The target is thioredoxin from Candidatus Schneideria nysicola.

Target sequence: MNNVDNKIIYLNDKNFDKVVLQSDTACLVDFWADWCAPCKQISAILDEICKDFDKNLIIAKLNVSEYTSIANKYNIRSIPTLLLFRNGEVIANKTGSCSKEQLMTFLRTSI

Starting antibody Fv, numbered sequentially along each chain: VH: QVQLLESGAELARPGASVKLSCKASGYTISDFDMQWVRQRPGQGLEWIGAIDPFAGTTRYSQKFKGKATLTADTSSSTASMQLSSLASEDSAVYYCARIGFRDDYWGQGTSVTVSS VL: DIQMTQSPSSLSASLGGKVTITCKANQDIRGNVAWYQHKPGKGPRLLIYYASKLQSGISSRFSGSGSGRDYSFSISNLEPEDAATYYCLQLKTIYLTFGGGTKLEIK

All structures and binding effects described here are computed predictions; none has been measured.

If tyrosine goes in place of heavy-chain Asp52, in CDR-H2, the starting design is predicted to be outperformed as a binder. The aspartate only grazes the target's Ala37, Pro38, Gln41 and Ser97, whereas the tyrosine packs against them all and hydrogen-bonds to Gln41 and Ser97. Heavy-chain Ser30, Asp31 and Phe54 give up some contact with Ser97, but filling this space with a polar-tipped ring apparently more than compensates. This mutant becomes the baseline.

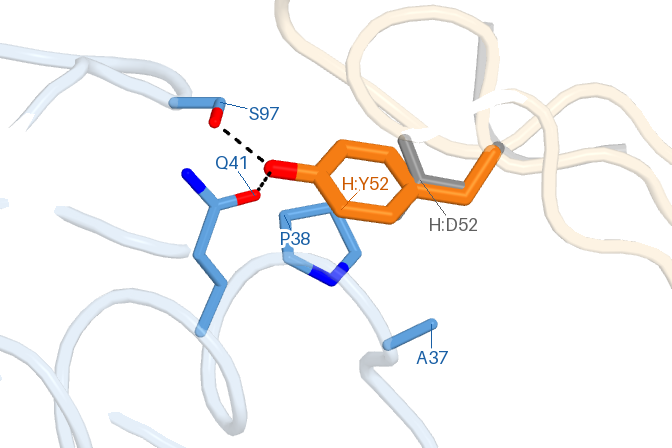
Tyrosine in place of heavy-chain Asp52 beside Ala37, Pro38, Gln41 and Ser97, with the old side chain gray, the new one orange and the target's residues blue. The close-ups each come from a single predicted structure, whose polar contacts are dashed; only those that persist from model to model count as bonds in the text.

With leucine in place of light-chain Ile94, in CDR-L3, the predicted hold on the target is tighter. In the baseline the isoleucine rests only on the target's Trp35, while leucine also reaches Ala37 and Lys40. Leucine branches farther from the backbone, which probably suits the shape of this patch. The replacement is carried forward.

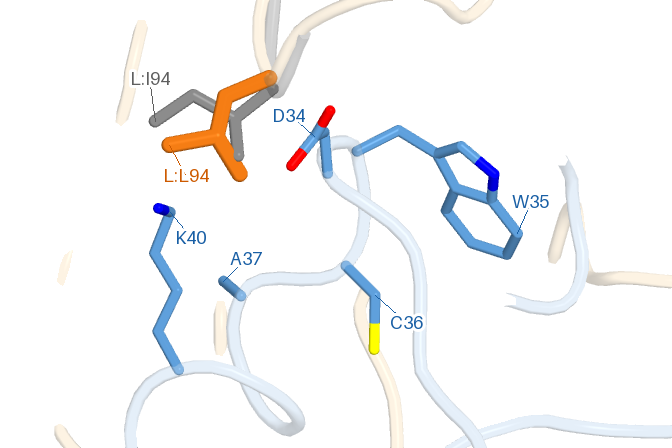
Leucine in place of light-chain Ile94, near the target's Trp35, Ala37 and Lys40.

The next mutant has glycine in place of heavy-chain Tyr52, and its predicted affinity falls. Glycine keeps none of the ring's packing or hydrogen bonds. Heavy-chain Pro53 now meets the target's Pro38 and Ser97, but heavy-chain Phe54 loses Cys98 and Ser99, and heavy-chain Arg102 loses its bond to Asn75. The loop seems unable to make up for the missing side chain, so Tyr52 stays.

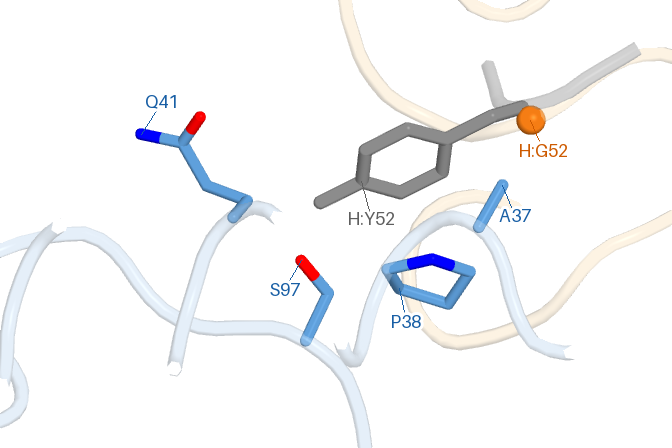
Glycine in place of heavy-chain Tyr52, with the target's Ala37, Pro38, Gln41 and Ser97.

If aspartate goes in place of heavy-chain Tyr52 and arginine in place of heavy-chain Phe54, the baseline is predicted to be by far the better binder. The mutant cannot be placed reliably on the target, so there are no new contacts to read. Both rings are gone from the surface around the target's Gln41, including the one covering Cys98 and Ser99, but this pair alone cannot tell us which replacement is responsible.

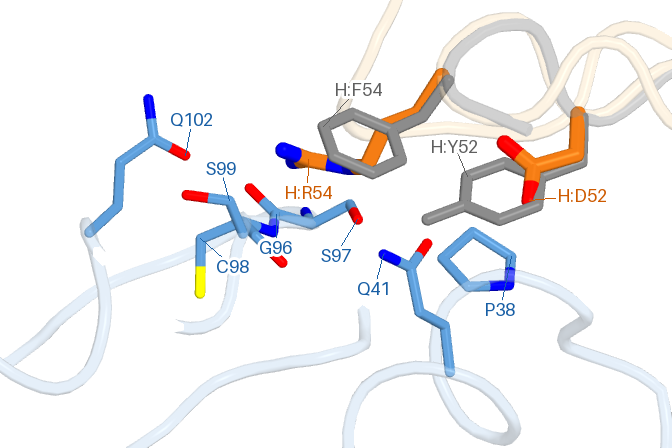
Aspartate and arginine in place of heavy-chain Tyr52 and Phe54, overlaid on the baseline pose near the target's Pro38, Gln41, Ser97 and Cys98.

With tyrosine in place of heavy-chain Asp33 and tryptophan in place of heavy-chain Arg102, the modelled hold is much looser. In the baseline Asp33, in CDR-H1, hydrogen-bonds to the backbone of the target's Ala37 and packs on Ala37 and Pro38. Arg102, in CDR-H3, bonds to Asn75 and lies along the target's Arg77, pairing backbone to backbone despite their like charges. The mutant has no trustworthy pose, and either bulky ring could be the cause.

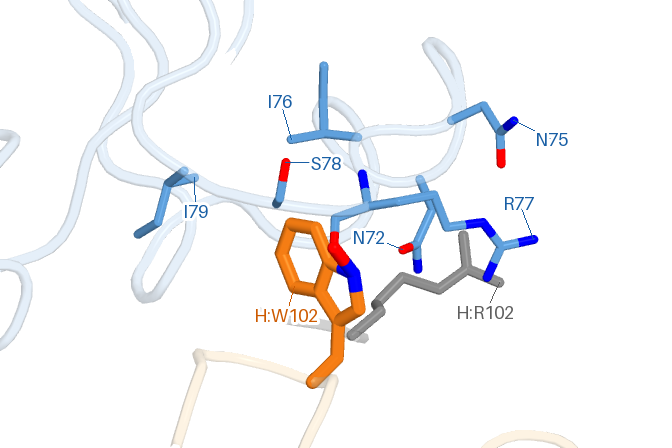
Tryptophan in place of heavy-chain Arg102, near the target's Asn75, Ile76 and Arg77.

Serine in place of heavy-chain Asp33 is the sole replacement in the next mutant, and predicted affinity falls steeply. Again no dependable binding geometry emerges. Serine is small, so crowding is an unlikely explanation. Ala37 lies at the start of a target helix, where exposed backbone amides welcome a carboxylate, and I suspect serine lacks the reach and charge to stand in.

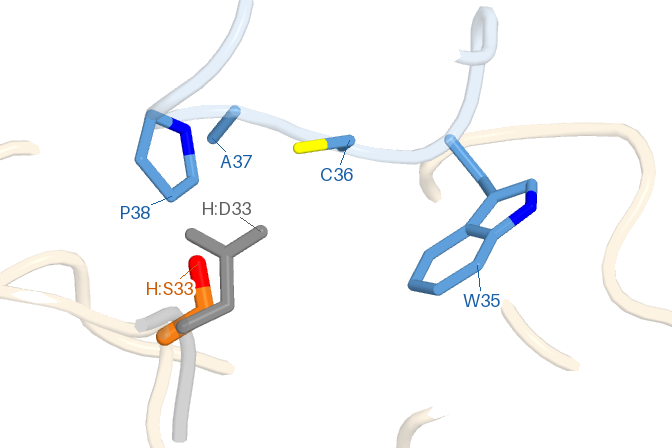
Serine in place of heavy-chain Asp33, beside the target's Cys36, Ala37 and Pro38.

If valine goes in place of heavy-chain Phe101 and threonine in place of heavy-chain Asp103, both in CDR-H3, the baseline is expected to bind far better. The phenylalanine sits among the target's Val64, Thr68, Ala71, Ile76 and Arg77, while valine shifts to Trp35 and the stretch from Arg77 to Ile79, bonding to the Arg77 backbone. Threonine merely brushes the target, forfeiting the aspartate's salt bridge and backbone pairing with Arg77 and its bond to Ser78. Light-chain Tyr49 and Lys53 also lose Asn72 and Thr68. The vacated pocket and the lost polar contacts may both contribute.

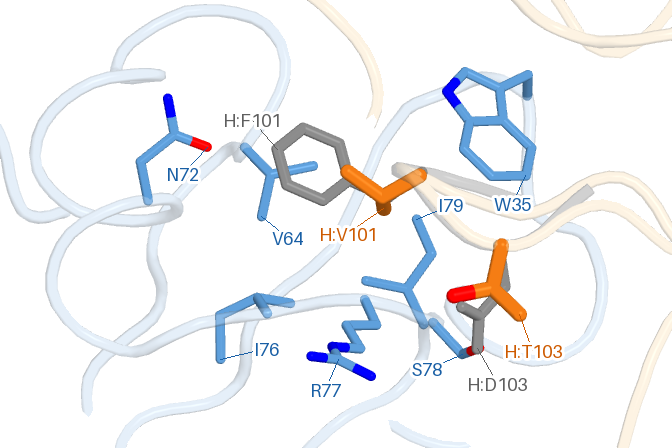
Valine and threonine in place of heavy-chain Phe101 and Asp103, near the target's Trp35, Val64, Arg77 and Ser78.

With aspartate alone in place of heavy-chain Tyr52, the predicted hold is much looser. Aspartate still touches the target's Pro38 and bonds to Gln41, but Ala37 and Ser97 are lost, and heavy-chain Phe54 comes off Gln41. The penalty exceeds that of glycine, perhaps because a partly buried charge adds to the cost of losing the ring. This replacement could by itself account for the earlier result with Asp52 and Arg54 together.

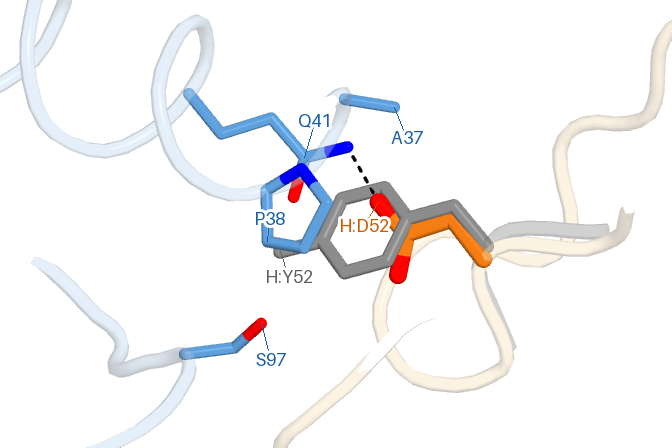
Aspartate in place of heavy-chain Tyr52, with the target's Ala37, Pro38, Gln41 and Ser97.

Next comes asparagine in place of light-chain Leu94, and computed affinity falls. Asparagine keeps the target's Trp35 but not Ala37 or Lys40, and the salt bridge from light-chain Lys92 to the target's Asp34 disappears. Since isoleucine also trails leucine, the site seems to want both a nonpolar side chain and the right shape.

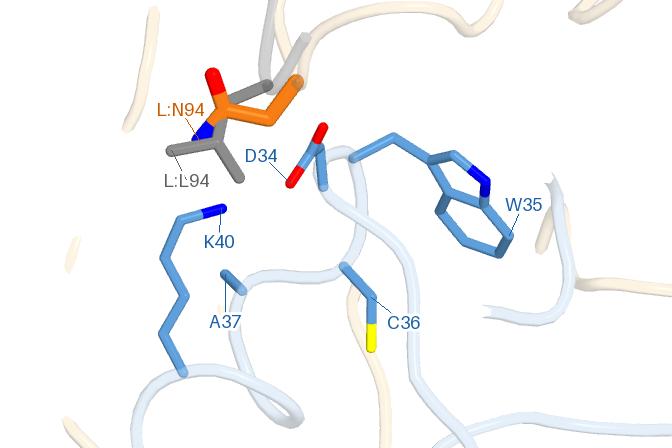
Asparagine in place of light-chain Leu94, near the target's Asp34, Trp35, Ala37 and Lys40.

If arginine goes in place of heavy-chain Phe54 and tyrosine in place of heavy-chain Phe101, the baseline is predicted to be outperformed. Arginine trades packing on the target's Gln41 and Ser99 for hydrogen bonds to Ser97, including its backbone, while keeping Cys98. Tyrosine retains the phenylalanine's pocket, adds Ile79 and bonds to Asn72. Heavy-chain Asp31 regains a bond to Ser97, though heavy-chain Arg102 loses Asn75 and light-chain Lys92 loses Asp34. Either replacement could supply the gain, and both enter the new baseline.

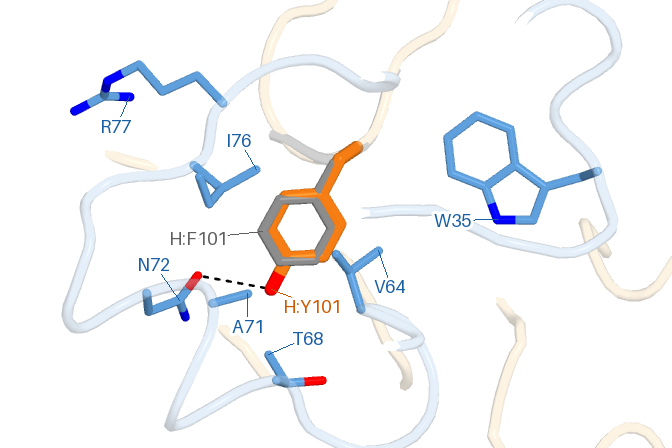
Tyrosine in place of heavy-chain Phe101, among the target's Val64, Thr68, Ala71, Asn72, Ile76 and Arg77.

With leucine in place of light-chain Lys53, in CDR-L2, the modelled hold is neither tighter nor looser. Both side chains lie against the target's Thr68, so the contact probably relies on aliphatic carbons rather than charge. The baseline keeps its lysine.

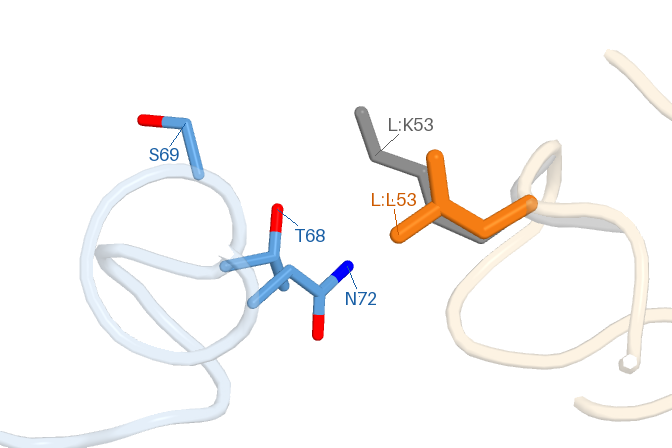
Leucine in place of light-chain Lys53, near the target's Thr68, Ser69 and Asn72.

The next mutant carries aspartate in place of light-chain Asn32, in CDR-L1, and predicted affinity falls sharply. Asparagine hydrogen-bonds to the target's Ser65, whereas aspartate finds no lasting partner, and light-chain Lys53 loses Thr68. The two side chains are nearly the same shape, so the likely trouble is losing the amide donor or bringing negative charge close to the target's Glu66.

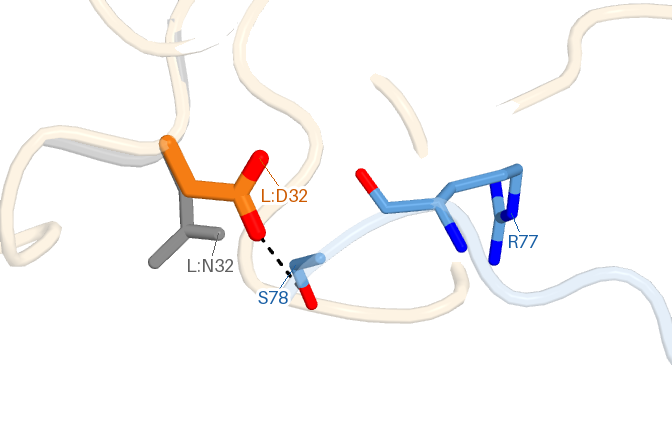
Aspartate in place of light-chain Asn32, with the earlier binder overlaid on the mutant's pose and the target's Arg77 and Ser78 drawn.

If tyrosine goes in place of heavy-chain Phe32 and threonine in place of heavy-chain Tyr52, the baseline is expected to remain the better binder. Tyr32 keeps the packing on the target's Ser78, Ile79 and Gly96, loses Thr95, and bonds to Ser78 and the Gly96 backbone. Thr52 covers Ala37 and Pro38 but misses Gln41 and Ser97. Heavy-chain Arg54 gains packing on Ser97, while heavy-chain Asp31 and Asp33 lose bonds to Ser97 and Ala37, respectively. The earlier mutants make me suspect position 52, but Tyr32 is not tested alone.

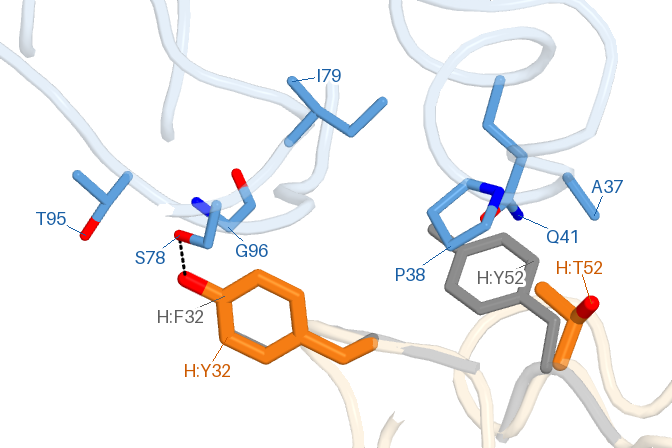
Tyrosine and threonine in place of heavy-chain Phe32 and Tyr52, near the target's Ala37, Pro38, Gln41, Ser78, Ile79 and Gly96.

With lysine in place of light-chain Arg30, in CDR-L1, the predicted hold is about the same. The arginine's salt bridge to the target's Glu66 goes, and lysine makes no persistent contact. That bridge probably contributes little, as is common for exposed ion pairs. Arg30 is retained.

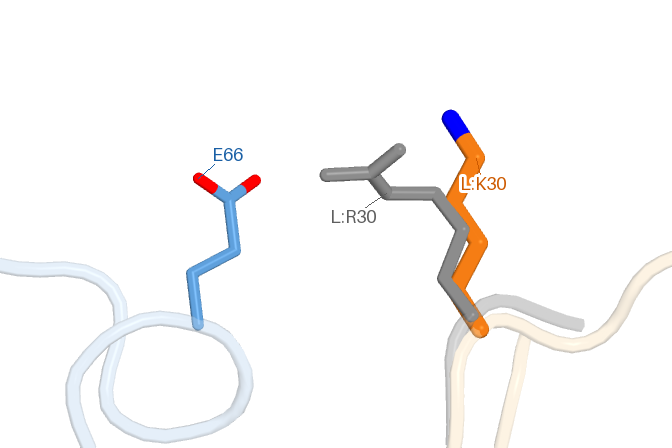
Lysine in place of light-chain Arg30, with the target's Glu66.

Isoleucine in place of heavy-chain Asp33 comes together with lysine in place of heavy-chain Tyr101, and predicted affinity falls a long way. The mutant has no reliable docked position. Isoleucine cannot make the side-chain bond to the target's Ala37 backbone, and lysine would bring positive charge into a largely nonpolar pocket beside the target's Arg77. Either might suffice, though every mutant lacking Asp33 has lost a well-defined pose.

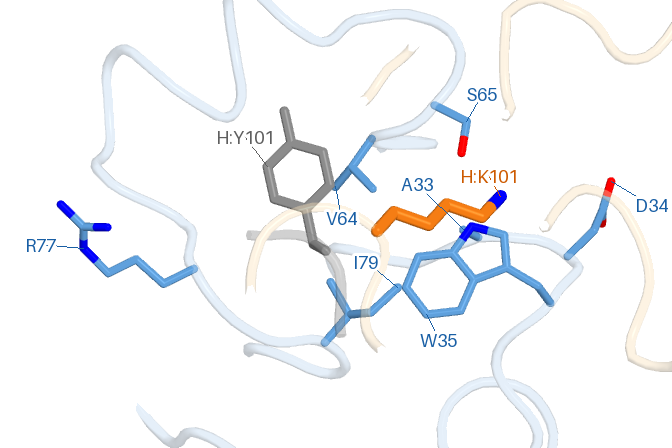
Lysine in place of heavy-chain Tyr101, overlaid on the baseline pose near the target's Trp35, Val64, Arg77 and Ile79.

If methionine goes in place of light-chain Leu91, in CDR-L3, the baseline is predicted to be matched as a binder. Both residues pack on the target's Trp35, which seems to accept either medium-sized nonpolar side chain. Leucine stays.

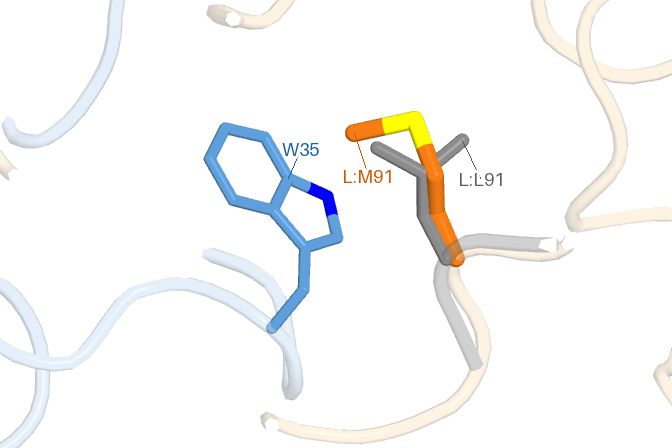
Methionine in place of light-chain Leu91, against the target's Trp35.

With phenylalanine back in place of heavy-chain Tyr101, the computed hold is essentially unchanged. The bond to the target's Asn72 and the contact with Ile79 vanish, but the ring occupies the same pocket. The hydroxyl therefore looks dispensable, which points to heavy-chain Arg54 as the main source of the earlier paired gain. The baseline keeps Tyr101.

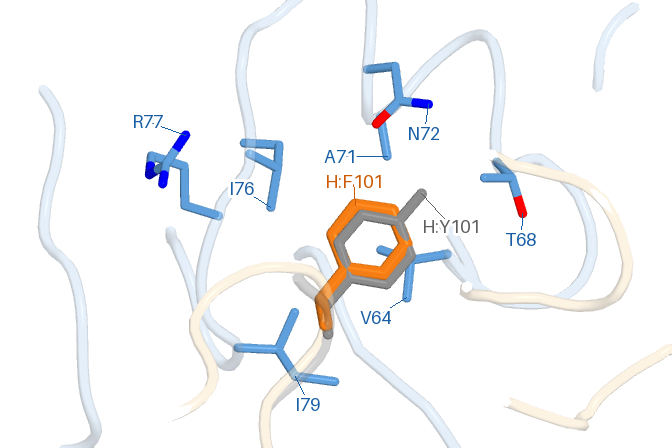
Phenylalanine in place of heavy-chain Tyr101, among the target's Val64, Thr68, Ala71, Asn72, Ile76, Arg77 and Ile79.

Serine goes in place of heavy-chain Phe32, in CDR-H1, and predicted affinity falls. The ring spans the target's Ser78, Ile79, Thr95 and Gly96, while serine only skims Pro38. It is presumably too small to cover that surface, and the baseline stands.

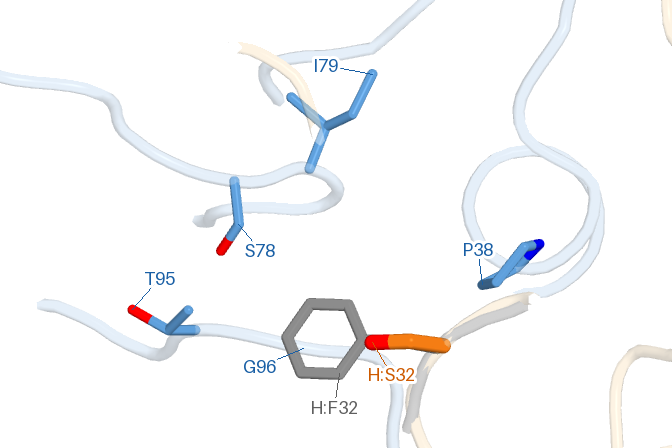
Serine in place of heavy-chain Phe32, near the target's Pro38, Ser78, Ile79, Thr95 and Gly96.

The best design overall carries heavy-chain Tyr52, Arg54 and Tyr101 with light-chain Leu94. It is predicted to bind far better than the starting antibody, through a confidently modelled interface.

Its sequence: VH: QVQLLESGAELARPGASVKLSCKASGYTISDFDMQWVRQRPGQGLEWIGAIYPRAGTTRYSQKFKGKATLTADTSSSTASMQLSSLASEDSAVYYCARIGYRDDYWGQGTSVTVSS VL: DIQMTQSPSSLSASLGGKVTITCKANQDIRGNVAWYQHKPGKGPRLLIYYASKLQSGISSRFSGSGSGRDYSFSISNLEPEDAATYYCLQLKTLYLTFGGGTKLEIK

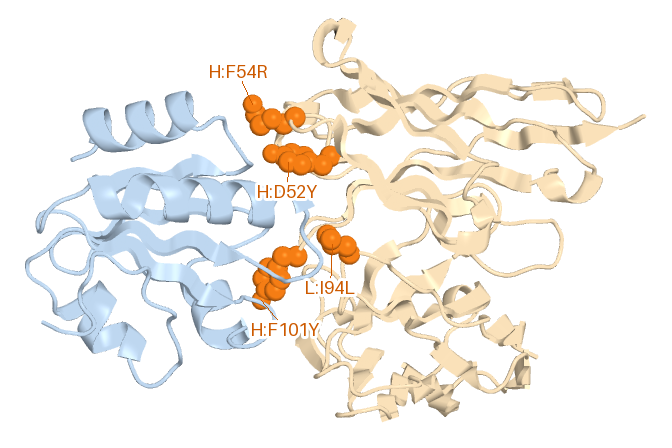
The whole final complex, with the target pale blue, the binder pale orange and the side chains that differ from the start as orange spheres.

Against this thioredoxin, the predictions favor aromatic rings at key heavy-chain sites: tyrosine at 52 across the target's Ala37, Pro38, Gln41 and Ser97, phenylalanine at 32 over Ile79 and Gly96, and either ring at 101 between Val64 and Ile76. They favor precise polar partners too: heavy-chain Asp33 at the Ala37 backbone, light-chain Asn32 at Ser65 and, by inference, heavy-chain Arg54 at Ser97. Heavy-chain Arg102 and Asp103 pair with the Arg77 backbone and seem worth keeping, though neither is tested alone.

Around the target's Trp35, the predictions favor nonpolar light-chain residues, with leucine at 94 and leucine or methionine at 91. Light-chain positions 30 and 53 tolerate the replacements tried. The changes to avoid are replacing heavy-chain Asp33, shrinking the rings, putting a polar residue at light-chain 94, and introducing aspartate at heavy-chain 52 or light-chain 32.